The starting design is a nanobody (VHH) that sits against a largely beta-stranded surface of its target, dihydrodipicolinate reductase from Rhodobacterales.

Target sequence: MCPKTNRFPPTVNAMSVPMALVLVMSLATPCWAQGTQNIRTRDEFLALVEGARLSTLGMVMRIRGDGSITGRAFGTPLRGTWDWSDTYFCSALRFGGRNHARNCQTVMVISHTLRMTEDEGRGLFTDFWLRR

Starting nanobody: QVQLQESGGGLVQAGGSLRLSCAASGSLTSNNVMGWYRQAPGKEREFVATILRGGGTDYADSVKGRFTISRDNAKNTVYLQMNSLKPEDTAVYYCAVARWYPDRMVAQITYWGQGTQVTVSS

Co-folded model of the target and the binder:
Amino acid sequence: MCPKTNRFPPTVNAMSVPMALVLVMSLATPCWAQGTQNIRTRDEFLALVEGARLSTLGMVMRIRGDGSITGRAFGTPLRGTWDWSDTYFCSALRFGGRNHARNCQTVMVISHTLRMTEDEGRGLFTDFWLRR
Amino acid sequence: QVQLQESGGGLVQAGGSLRLSCAASGSLTSNNVMGWYRQAPGKEREFVATILRGGGTDYADSVKGRFTISRDNAKNTVYLQMNSLKPEDTAVYYCAVARWYPDRMVAQITYWGQGTQVTVSS
């Protein structure tokens, strides 16, 4: 079986790529195949993000082990705090001159990006590249 | 609806330069951001550069100092000047437009160009 990542996210567009890896040796079901991995603990999360910039078009931020977030979003400063609760990245952000209520997000690695999905995985998502 | 048309790719020797263009047809709003990604054979698509409508820029570390993104707002066109090209820069370069959601911290890439090939020979 595939030992690395095992949680297949429900992304419809990426699904057209078949799960690989396989394998000659095994067995039954594939794990996941496109390098996807659900991030379920704070330590796993920090191993990926500490020291990196998370970026996409128009946004860049740093997430630090002390619970702080700093960055820029669409030309304005971004600040906030975060904690890890259950299996979620939960943050309260200030940007655009406004405070935004705490929201908890699922975190997945997808092919060298970090997909963060609002509302405990039910909302909109952003894919961040990790840049060191 | 927005359509993106890239141009300027080609074959160049290492150390050379190319200038890519991406013209957006249709209306972009203040909620849109443009930029460039690239994808080398057998690799994942990766961020290269972005520019905001107000002119702020960001670059991947692998291209910083060598690539410059700029924008002509009257033409709704972004440019990527690529200097000091290396064989590792060989890839298909894609223009992209993201939509951001002003009331939340979400951005999603909503349009991709067709891609333009850049090949850097030794």

All structures and outcomes here are computed: a prediction judges each mutant, and nothing is measured. Numbering is sequential along each chain, not by an antibody scheme, and residues are the nanobody's unless marked as the target's.

V33, Y37, F47, T50, A98 and I109 surround target L57, while L52 and W100 lean on target F74. In CDR3, M105 rests on a hydrophobic patch, and D103 and R104 form salt bridges with target R98 and E118, respectively.

## Mutant 1: G56S

G56S comes out ahead of the starting design in the prediction. Neither glycine nor serine at this CDR2 position keeps hold of the target, and D103 loses its salt bridge, so the contacts do not explain the gain. G56S is carried forward.

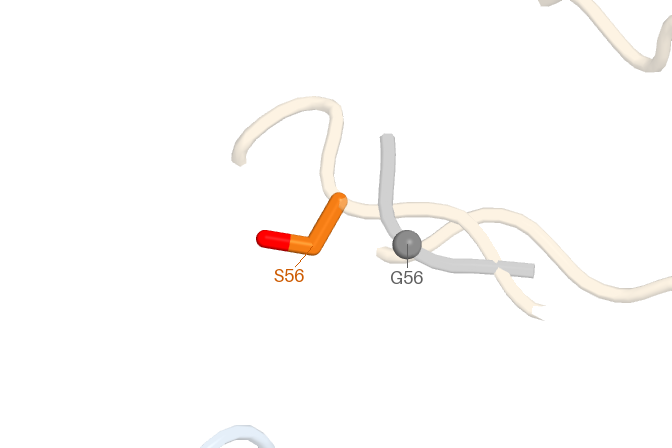
G56S, with no target residue near enough to draw; close-ups show old side chains in gray, new ones in orange and target residues in blue. In every panel, a dashed line is a polar contact in that particular model; the description keeps to bonds found in a majority of the models.

## Mutant 2: T50A+L52Q

T50A+L52Q falls behind the best design so far and is dropped. In CDR2, A50 still meets target L57, and both new residues reach target F74. Salt bridges form elsewhere, while F47 loses target R131 and M105 loses target L93. This mixed exchange points to no clear cause.

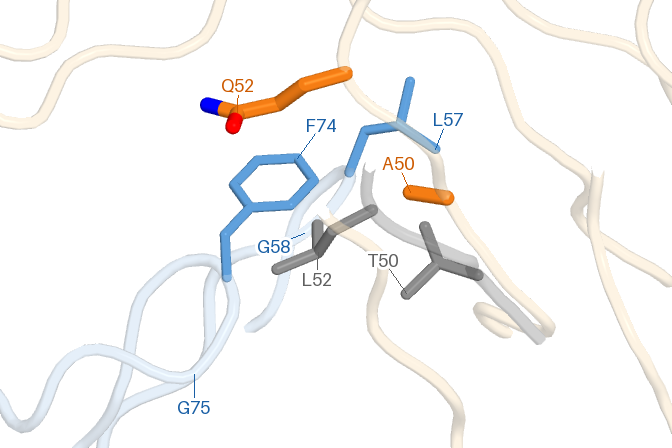
T50A+L52Q with target L57, G58, F74 and G75.

## Mutant 3: G35A+L52Y

The prediction puts G35A+L52Y far behind. Beforehand, G35 in CDR1 only grazes target L57, and L52 grazes target G75; afterward, the nanobody cannot be placed reliably. Both substitutions add bulk, so either could crowd the interface.

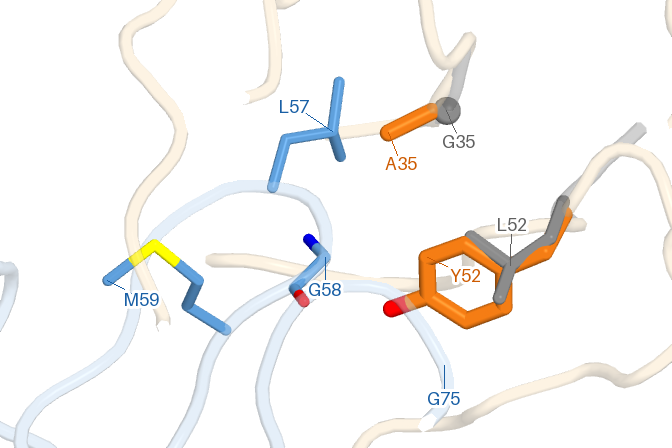
G35A+L52Y laid onto the earlier design's pose, with target L57, G58, M59 and G75.

## Mutant 4: M105L

M105L comes out about level, so methionine stays. Leucine keeps this CDR3 position against target M59, L78, L93 and F95, losing only target M61, and D103 regains its salt bridge. The patch seems to accept either of these similarly sized hydrophobic side chains.

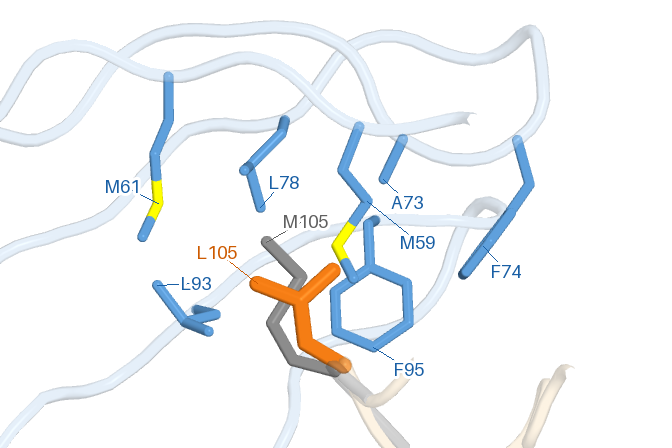
M105L among target M59, M61, L78, L93 and F95.

## Mutant 5: G35I

G35I lands far behind the best design so far. Where glycine sits at the edge of target L57, isoleucine leaves no dependable binding arrangement. This substitution acts alone, which suggests that position 35 has no room for a bulky, branched side chain.

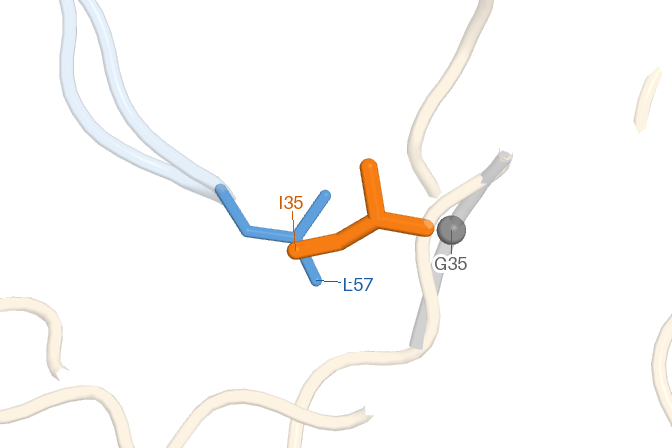
G35I overlaid on the earlier design's pose, beside target L57.

## Mutant 6: Y101F+R104K

With Y101F+R104K, the prediction is essentially unchanged, and the pair is not kept. Both CDR3 positions still lie against target L124, so the tyrosine hydroxyl looks dispensable. Lysine preserves the salt bridge to target E118, though not arginine's additional one to target D119.

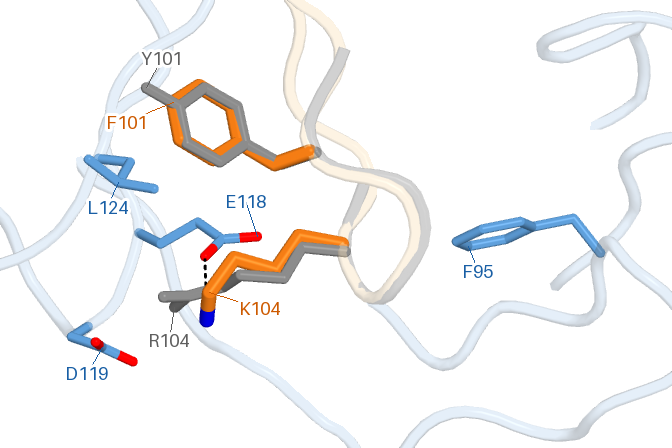
Y101F+R104K with target F95, E118, D119 and L124.

## Mutant 7: M34K+G35Q

M34K+G35Q trails by a wide margin. Both original CDR1 residues lightly brush target L57, and the mutant has no trustworthy placement. Crowding at position 35 is again plausible, but lysine may also disturb position 34, which usually faces a nanobody's core.

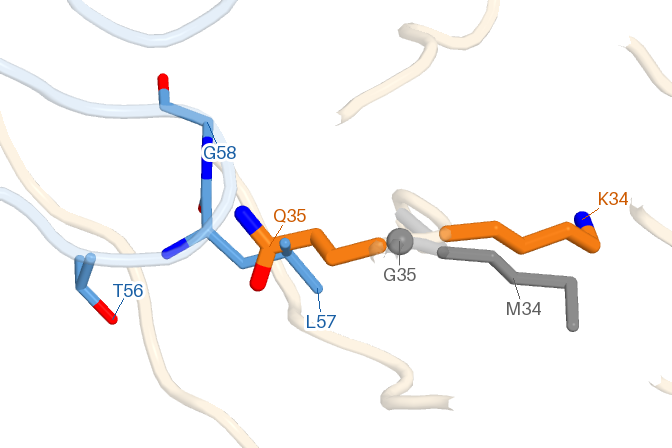
M34K+G35Q laid onto the earlier design's pose, with target T56, L57 and G58.

## Mutant 8: G35L+A107D

G35L+A107D comes out far behind in the prediction. A107 in CDR3 originally makes a backbone hydrogen bond to target T126, but the mutant's position is too uncertain to read new contacts. Leucine at 35 could account for this, as could a charge near hydrophobic target residues; the pair does not separate them.

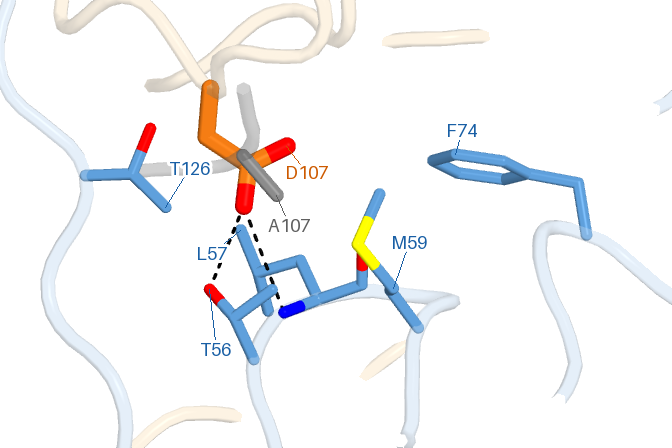
A107D with target T56, L57, M59, F74 and T126.

## Mutant 9: R104Y

R104Y drops far behind the best design so far. Tyrosine still touches target L124 but cannot replace arginine's salt bridges to target E118 and D119, and the nanobody shifts. Since the lysine-bearing mutant holds level, positive charge is probably what matters here.

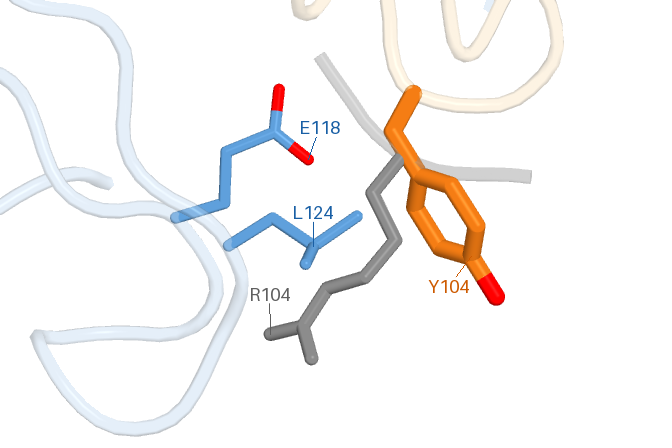
R104Y with target E118 and L124, the old binder laid onto the new pose.

## Mutant 10: A96F

A96F leaves the design far behind. At the base of CDR3, alanine scarcely reaches target L57, whereas phenylalanine presses against it. However, Y37 loses that same leucine, and I109 and W112 lose target W129. The ring appears to gain its contact by displacing existing packing.

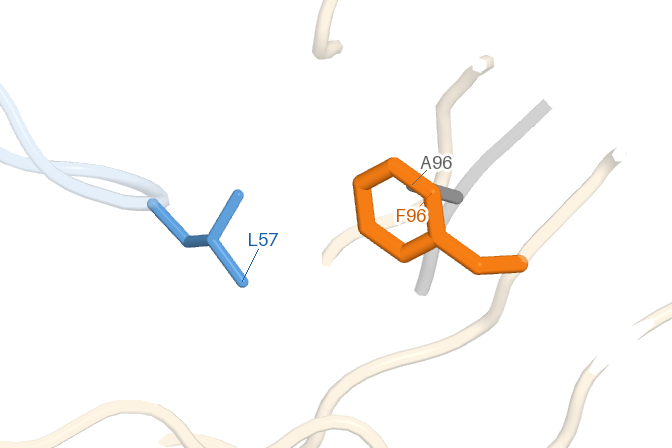
A96F beside target L57.

## Mutant 11: A107L+T110L

A107L+T110L comes out ahead in the prediction, and both CDR3 substitutions join G56S. L107 keeps the backbone hydrogen bond to target T126 and adds packing against target T56, L57 and F74. The nanobody shifts, bringing F47 and T50 onto target G58. Position 110 has no lasting target contact before or after. Better hydrophobic filling at 107 is thus a plausible reason, although neither substitution is tested alone.

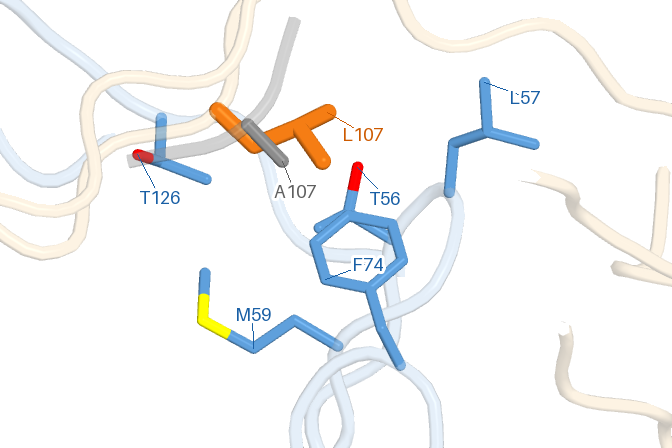
A107L with target T56, L57, M59, F74 and T126.

## Mutant 12: M34L+L52R

M34L+L52R ends up behind the best design so far and is set aside. Position 34 still just skims target L57, and arginine at 52 meets target F74 as leucine does. Nearby, D58 loses its packing against target R72, and Y59 its backbone hydrogen bond to it. The added positive charge may unsettle that arginine, but M34L could also contribute.

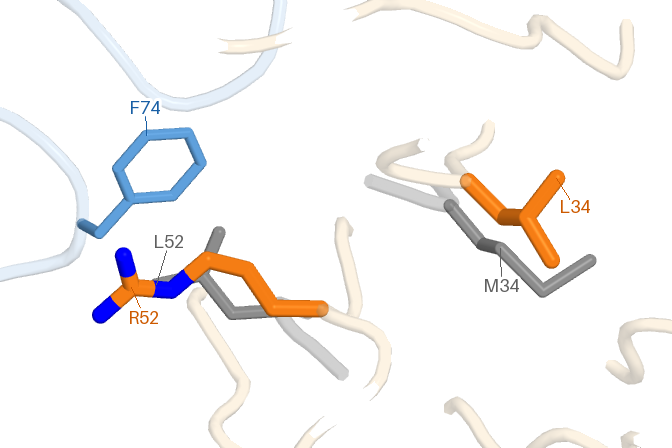
M34L+L52R with target F74.

## Mutant 13: D58N+M105E

For D58N+M105E, the predicted result is far behind. In CDR2, asparagine gives up aspartate's salt bridge to target R72, and the Y59 hydrogen bond goes too. E105 retains methionine's contacts with target L93, F95 and H100, but puts a charge on a mostly hydrophobic surface. Either change could be costly.

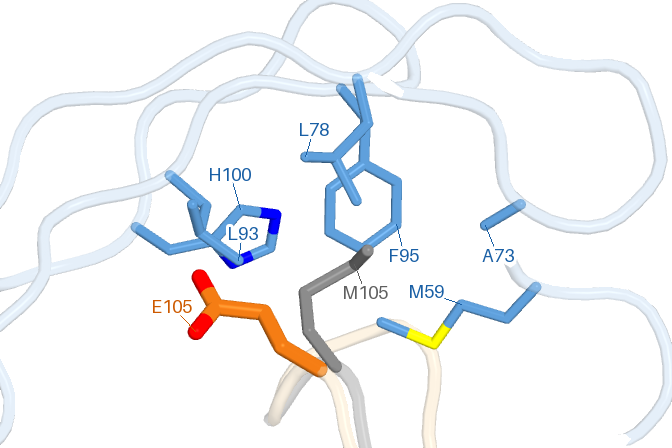
M105E among target M59, L78, L93, F95 and H100.

## Mutant 14: Q108R

Q108R moves ahead of the best design so far and is kept. Glutamine at this CDR3 position hydrogen-bonds to the backbone of target F125, while arginine lies against that residue instead. Its long chain and flat charged tip may suit an aromatic neighbor. The gain comes even though R45 and W112 lose contact with target F8.

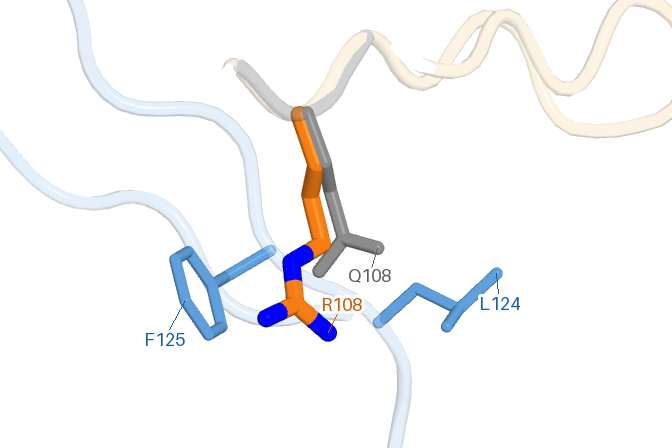
Q108R with target L124 and F125.

## Mutant 15: D58N

D58N alone comes out far behind in the prediction. Aspartate touches target R72, F74 and G75 and forms a salt bridge with the arginine. Asparagine keeps only target F74, and Y59 again loses its hydrogen bond. Because the two side chains are nearly the same size, the missing negative charge is the likely cause.

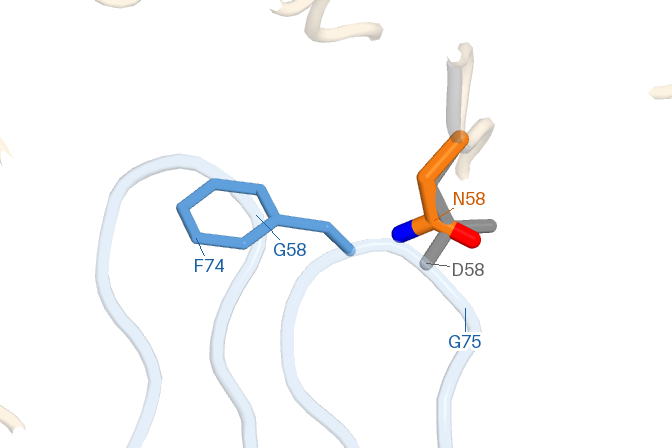
D58N with target G58, F74 and G75, the old binder laid onto the new pose.

## The resulting design

The best design overall is G56S+A107L+Q108R+T110L. It comes out far ahead of the starting design, with a confidently predicted interface.

Final sequence: QVQLQESGGGLVQAGGSLRLSCAASGSLTSNNVMGWYRQAPGKEREFVATILRGGSTDYADSVKGRFTISRDNAKNTVYLQMNSLKPEDTAVYYCAVARWYPDRMVLRILYWGQGTQVTVSS

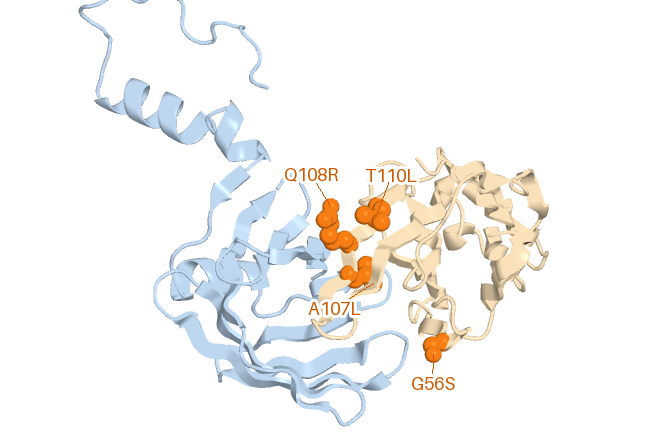
The whole final complex, with the target pale blue, the binder pale orange and the side chains that differ from the start as orange spheres.

The predictions favor a binder that wraps target L57 and F74 in largely hydrophobic side chains, here V33, Y37, F47, T50, L52, W100, L107 and I109. Leucine at 107 is favored together with leucine at 110, as are arginine at 108 against target F125 and, for unclear reasons, serine at 56. Methionine or leucine suits position 105, against target L93 and F95. Around this packing, the predictions favor matched charges: aspartate at 58 for target R72, and arginine or lysine at 104 for target E118.

They disfavor removing either charge, placing a large ring at 96, or replacing G35, where every mutant tried falls far behind. Replacing L52 or putting an acidic residue at 105 or 107 also looks unfavorable, though those substitutions appear only alongside others.